Target, a DUF4286 family protein from a Chloroflexota bacterium: MATKKGNGLLMVYSDVAAEDDEEYNRWYNEEHIPERLSIPGVLNAARYEAVQGGPRYLACYELESAETWYSAAWQKWLDEPTEWSKRMSPSVIGTAYIRNLYTRIYPDILSEEIRTIRNVTRSSCGPDVSTRRDRRKI

Starting binder, a nanobody (VHH): QVQLVETGGGLVQPGGSLKLSCAASGSIESIDAMGWYRQAPGKQRELVATMLSGGSIISEDSVKGRFTISRDNAKNTVYLQMNSLKPEDTAVYYCNAQAFRYGGDRYWGQGTQVTVSS

The predicted pose of the binder on its target:
């Protein structure tokens, strides 16, 4: 049986000051990404550094749906951040901080289920036009 | 700053109805979700229903068909119509507003008590 793709995408862009950069990356990689991956409905997560354009960092989360952000589990982490998160969150130390939440418009979940019966597909965060099994877009 | 003012809580018998109201004021232009959470004694706060700026509604299964969320954009007010109330709906109901883009804040009202009891 083919693996279903999520229908939501959260993209978090950030810059931080140079003096915060090392700890920001440690916090994000060691605590924050694992914490987010523990939330039901978060299917995958990865961080990227810009090679062109900005902001410098992107955290990209594949979600079961855009509604995953509003789940009690996600909101509980927002209500009760760790002490490290209180200091290092991009809302606190970011010199740029943008969040975008998307719902997939193509292929839709219903169309992908029909296509998955005929073909197997899987995606990662961000646009992945290089996958030979299927196409993804933002 | 965003201020949230809740009204409409109270005591009601099982099977009864209440309508909660939450008016938002202040720097509200970035608010893109408004809704209701509840917390019963000794329990964690949980989502009841929220409405996104595009009109999508997220609600817990236990209240679907009984609770209806609506919004008056001109008044920046969200309502929760609660029908067929049960004792397990007893809780403090909190209005919540979220500013999503640009890492904005989450705002909470002070809460309004809803008690469903004979």
């Amino acid at each position: 049986m083919a693996t279903k793709k999520g229908n939501g995408l959260l993209m978090v862009y950030s810059d931080v000051a140079a003096e915060d950069d090392e700890e920001y990356n440690r916090w994000y990689n060691e605590e924050h990404i694992p914490e987010r991956l523990s939330i039901p409905g978060v299917l995958n997560a990865a961080r990227y550094e810009a090679v062109q354009g900005g902001p410098r960092y992107l955290a990209c989360y594949e979600l079961e749906s855009a509604e995953t952000w509003y789940s009690a589990a996600w909101q509980k982490w927002l209500d009760e951040p760790t002490e490290w998160s209180k200091r290092m969150s991009p809302s606190v130390i970011g010199t740029a901080y943008i969040r975008n939440l998307y719902t997939r418009i193509y292929p839709d979940i219903l169309s992908e289920e029909i296509r998955t019966i005929r073909n197997v597909t899987r995606s990662s965060c961000g646009p992945d036009v290089s996958t030979r099994r299927d196409r993804r877009k933002i | 700053q965003v201020q949230l003012v809740e009204t409409g809580g109270g005591l009601v018998q099982p099977g009864g109805s209440l309508k909660l109201s939450c008016a938002a004021s202040g720097s509200i232009e970035s608010i893109d979700a408004m809704g209701w959470y509840r917390q019963a004694p000794g329990k964690q706060r949980e989502l009841v229903a929220t409405m996104l700026s595009g009109g999508s509604i997220i609600s817990e299964d236990s209240v679907k068909g009984r609770f209806t969320i609506s919004r008056d954009n001109a008044k920046n007010t969200v309502y929760l119509q609660m029908n067929s109330l049960k004792p397990e709906d007893t809780a403090v109901y909190y209005c919540n507003a979220q500013a999503f883009r640009y890492g904005g804040d989450r705002y909470w009202g002070q809460g309004t008590q809803v008690t469903v009891s004979s």

Residues are numbered sequentially along each chain, not by an antibody scheme. At the starting site, the binder's Ala33, Thr50, Leu52 and Ile58 gather around the target's helical Tyr70. The binder's CDR3 loop spans the target's Trp69, Gln75, Leu78 and Asp79, also helical, and strand residues Leu10 and Arg99 to Leu101. All structures here are predicted, and every binding outcome is computed from their interfaces rather than measured.

The first mutant is F100H, in CDR3. The binder's Phe100 packs against the target's Leu10, Trp69, Arg99, Asn100 and Leu101, and its backbone hydrogen-bonds to Arg99. Computed binding goes down sharply, and no reliable binding mode emerges. Histidine is probably too small and polar for this largely hydrophobic pocket.

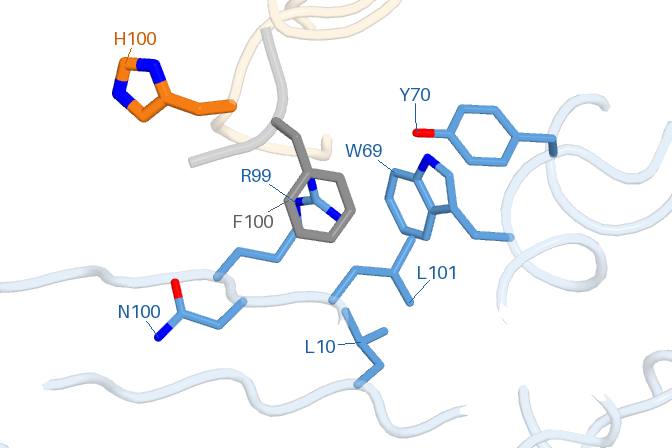
F100H beside target Leu10, Trp69 and Arg99, with the old side chain gray, the new one orange and target residues blue. Throughout, dashed lines are the polar contacts of just the one model drawn; the description keeps to bonds found in a majority of the models.

The next mutant combines D32E, L52F, R101G and Y102V. The binder's Asp32 has no lasting contact and Leu52 rests on target Tyr70; its Arg101 and Tyr102 both touch target Ile98, with Arg101 also hydrogen-bonding to Asn100. The set is predicted to be deleterious. CDR3 gains backbone bonds to the target's Tyr97 and Arg99, but binder Phe100 loses its own bond and its contact with Leu10. That loosening may be the cost, though no single replacement can be blamed.

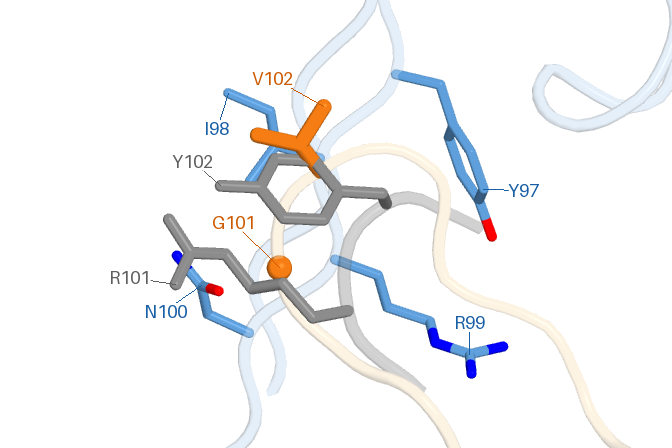
R101G and Y102V near target Tyr97 to Asn100.

R106Y replaces a CDR3 arginine that hydrogen-bonds to target Gln75 and the Leu78 backbone, packs against Leu78 and forms a salt bridge with Asp79. Computed binding goes down. The tyrosine keeps only the Leu78 packing, the binder shifts, and its Gln98 loses a bond to Gln75. A neutral ring seems a poor substitute for a charged hydrogen-bond donor.

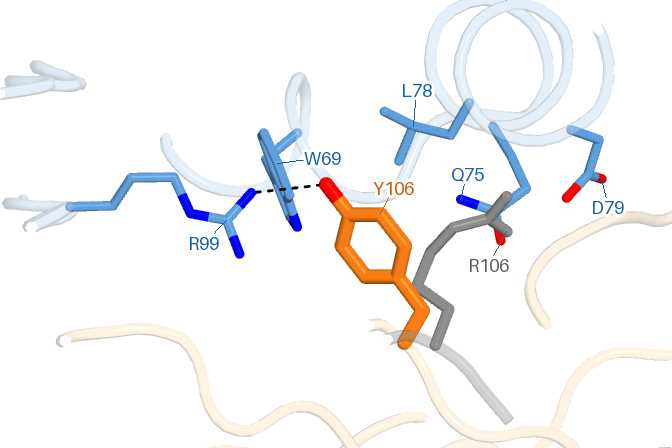
R106Y near target Gln75, Leu78 and Asp79.

R106W puts a larger ring in place of the same salt-bridging arginine and is also predicted to be deleterious. Tryptophan lies against the target's Trp69, Gln75 and Leu78, but this packing apparently cannot repay the lost polar bonds.

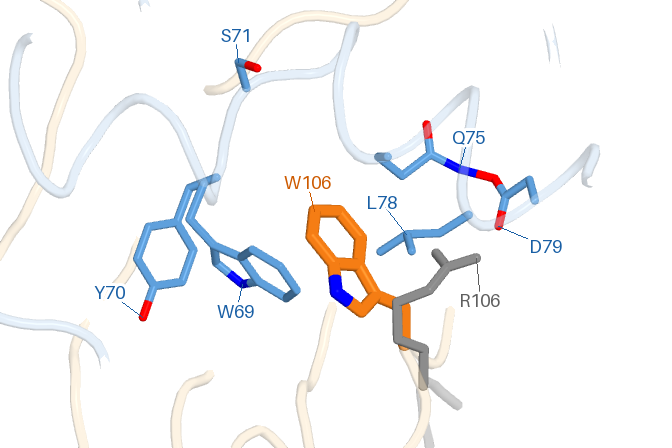
R106W among target Trp69, Gln75, Leu78 and Asp79.

In CDR2, I58G removes a side chain that leans on target Glu67 and Tyr70. Computed binding goes up, making this the best design so far. The glycine backbone hydrogen-bonds to Glu67, while the binder's neighboring Ile57 takes over the packing on both residues. Glycine likely lets the loop settle against the helix.

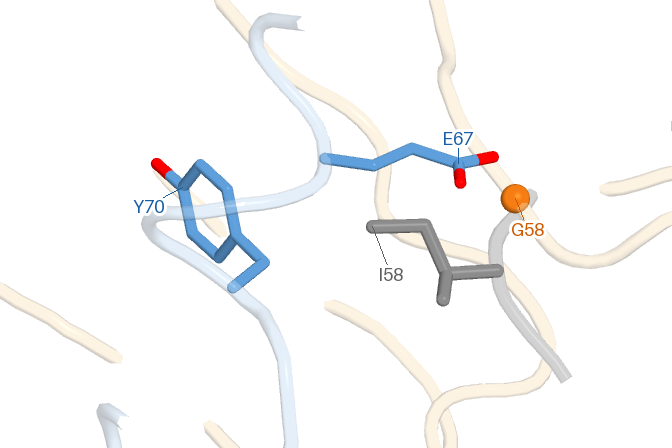
I58G beside target Glu67 and Tyr70.

On that background, F100Y adds a hydroxyl to the ring enclosed by target Leu10, Trp69 and Leu101. The replacement is predicted to be strongly deleterious, leaving no dependable model of the complex. The pocket may lack room or a bonding partner for the hydroxyl.

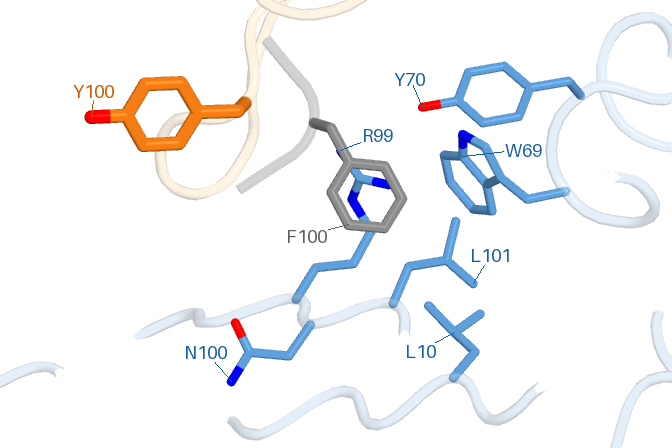
F100Y near target Leu10, Trp69 and Leu101.

G58W replaces the glycine whose backbone bonds to target Glu67. Computed binding goes down steeply, and the binder's placement becomes uncertain. Such bulk would plausibly block the close approach that glycine allows.

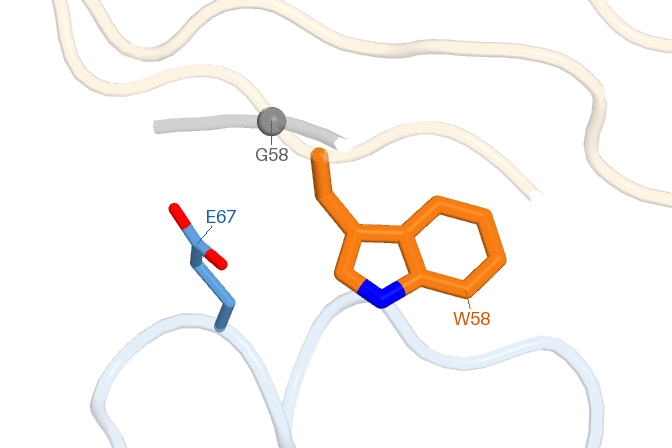
G58W next to target Glu67.

Y102R changes the CDR3 tyrosine that rests on target Ile98. It is predicted to be beneficial and joins I58G in the best design so far. The arginine finds no stable partner, and binder Arg101 loses a backbone bond to target Arg99. Meanwhile, framework residues Tyr37 and Arg45 reach target Ala72, and Leu47 reaches Glu67. The gain may come from this reseating, since local contacts do not explain it.

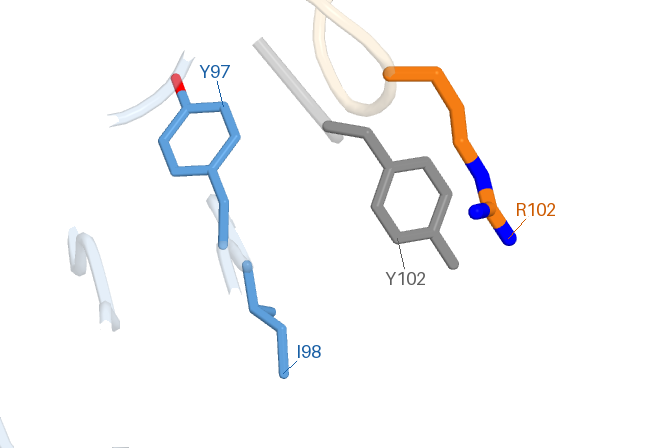
Y102R near target Tyr97 and Ile98.

I57M, S59W, F100L and R101I come together. The binder's Ile57 packs on target Glu67 and Tyr70, Ser59 grazes Glu67, Phe100 fills its pocket, and Arg101 now only brushes Arg99 and Asn100. Computed binding goes far down, with no trustworthy docking. Losing the phenylalanine is a plausible cause, but is not isolated here.

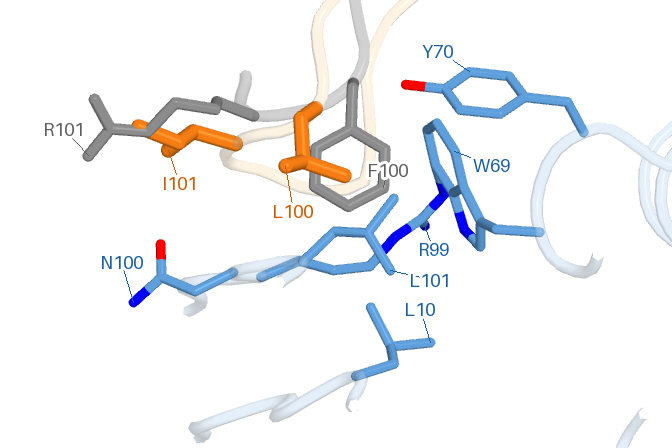
F100L and R101I near target Leu10, Trp69 and Arg99 to Leu101.

G104L adds a side chain to a CDR3 glycine that scarcely meets target Arg99. The replacement is predicted to be neutral and is not kept. Leucine packs on target Ser91 and CDR3 regains Ile98, but the framework contacts with Ala72 and Glu67 disappear, so gains and losses seem to cancel.

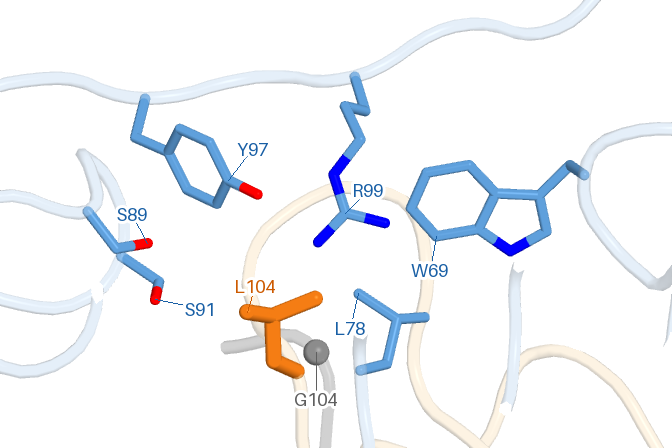
G104L near target Ser91, Tyr97 and Arg99.

Another mutant carries G58D, Q98N, R101Y and G103S. The binder's Gln98 hydrogen-bonds to target Trp69 and Gln75 and packs on Tyr70, while its Gly58, Arg101 and Gly103 lightly touch Glu67, Arg99 and Ser91, respectively. The combination is predicted to be severely deleterious and yields no credible complex. Asparagine may fall short of glutamine's partners, or aspartate may repel Glu67; the effects cannot be separated.

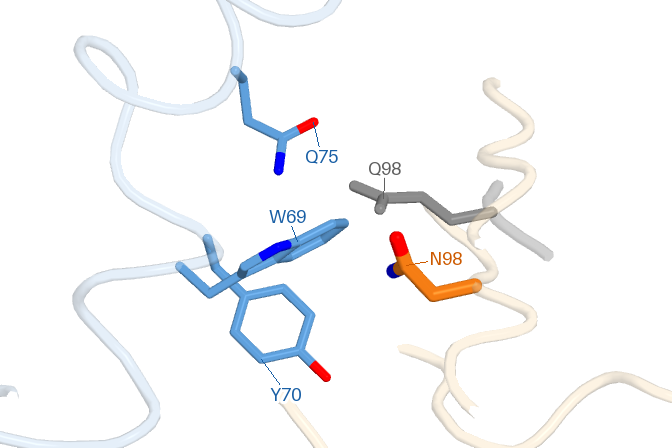
Q98N beside target Trp69, Tyr70 and Gln75.

I28T, G54S, S59N and G103E are introduced together. The binder's Ile28 and Gly54 have no persistent contacts, Ser59 skims target Glu67, and Gly103 skims Ser91. Computed binding goes up, and all four enter the best design so far. Glu103 packs against Ser91 and hydrogen-bonds to it, while the other three add no contacts of their own. A carboxylate suits a serine hydroxyl, but the credit belongs to the set.

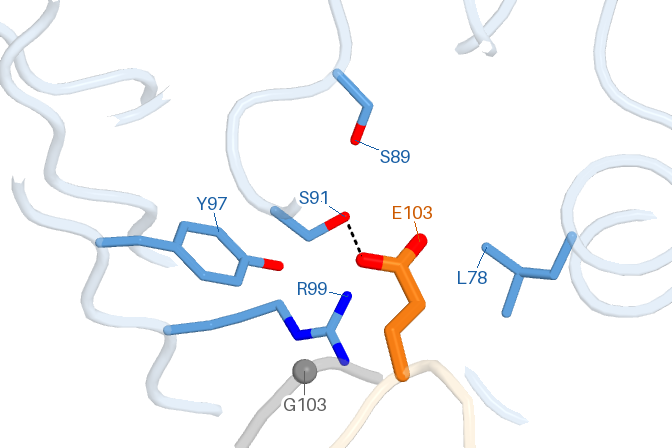
G103E near target Ser89, Ser91 and Arg99.

F100V shrinks the binder residue held between target Leu10, Trp69 and Leu101. A large drop in computed binding follows. Valine only grazes Trp69, Tyr70 and Arg99, and the binder's Gln98, Arg101 and Glu103 each lose a hydrogen bond. The phenyl ring seems to position the whole loop.

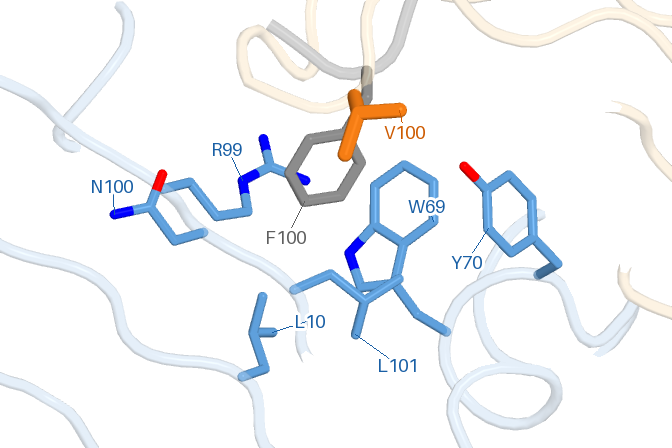
F100V near target Leu10, Trp69, Tyr70 and Arg99.

G58S, F100V, R101M and R106G alter the binder's backbone link to target Glu67, its pocket-filling ring, its bonds to Arg99 and Asn100, and its salt bridge to Asp79. Together they are predicted to be highly deleterious, and the binder finds no convincing position. F100V alone could account for this, so little can be inferred about the others.

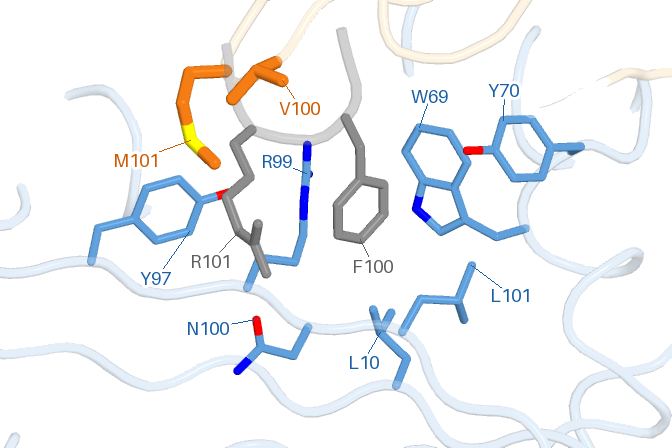
F100V and R101M, laid onto the earlier design's pose, near target Trp69, Arg99 and Asn100.

R106Y returns on the current background, where the arginine still engages target Gln75, Leu78 and Asp79. Computed binding goes down heavily. The binder shifts, and tyrosine packs and hydrogen-bonds at Leu78 and Asp79, but the salt bridge and its bonds to Gln75 are gone. Neutral hydrogen bonds appear insufficient here.

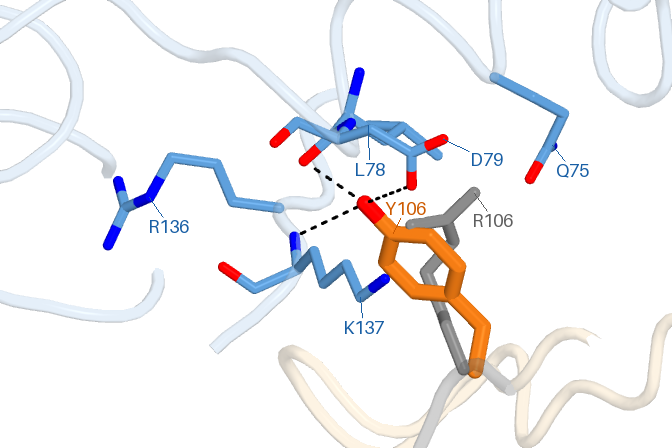
R106Y beside target Gln75, Leu78 and Asp79.

I57E puts a charge on the CDR2 residue that packs against target Glu67 and Tyr70. This is predicted to be deleterious. The new glutamate leaves Tyr70 and hardly reaches Glu67, suggesting lost hydrophobic packing and repulsion between like charges.

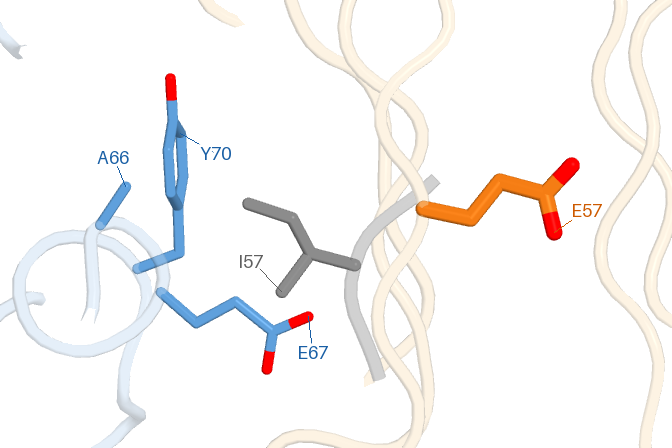
I57E near target Ala66, Glu67 and Tyr70.

L52H replaces another CDR2 residue resting on target Tyr70. Computed binding goes down by a wide margin. Histidine still packs there, though binder Arg101 loses its bond to the Arg99 backbone. Burying a polar ring may be costly, but the contacts do not fully explain so large a drop.

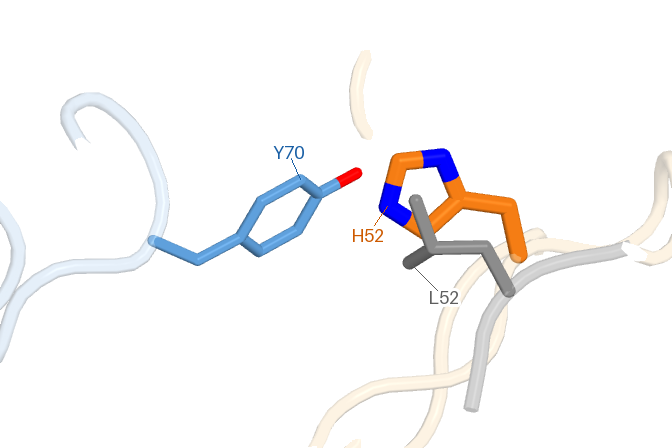
L52H against target Tyr70.

The best design overall carries I28T, G54S, I58G, S59N, Y102R and G103E. Its interface is confidently modelled, and its predicted binding is far better than the starting nanobody's.

Final binder: QVQLVETGGGLVQPGGSLKLSCAASGSTESIDAMGWYRQAPGKQRELVATMLSSGSIGNEDSVKGRFTISRDNAKNTVYLQMNSLKPEDTAVYYCNAQAFRREGDRYWGQGTQVTVSS

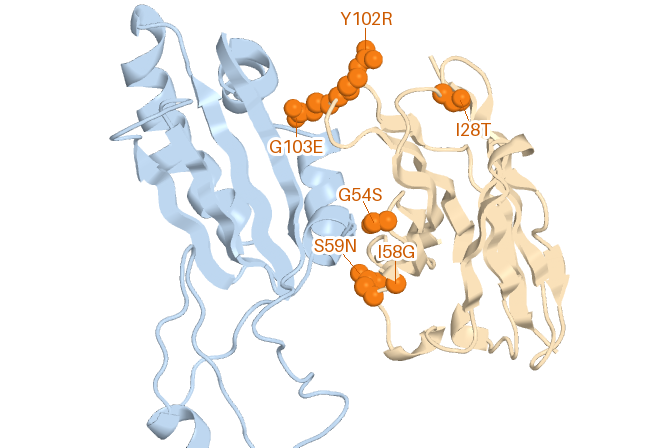
The whole final complex, with the target pale blue, the binder pale orange and side chains that differ from the start as orange spheres.

Against this target, the predictions favor phenylalanine at binder position 100, filling the pocket of target Leu10, Trp69 and Leu101, and arginine at 106, bonding to Gln75 and Asp79. They favor hydrophobic cover for target Tyr70 from binder Leu52 and Ile57, with glycine at 58 letting the backbone reach Glu67. Arginine is preferred to tyrosine at binder position 102, apparently indirectly. The binder's Gln98, facing target Trp69 and Gln75, and Glu103, facing Ser91, supply polar contacts, though neither is tested alone. The predictions argue against smaller or more polar side chains at binder position 100, aromatic rings at 106, bulk at 58, an acid at 57 and histidine at 52.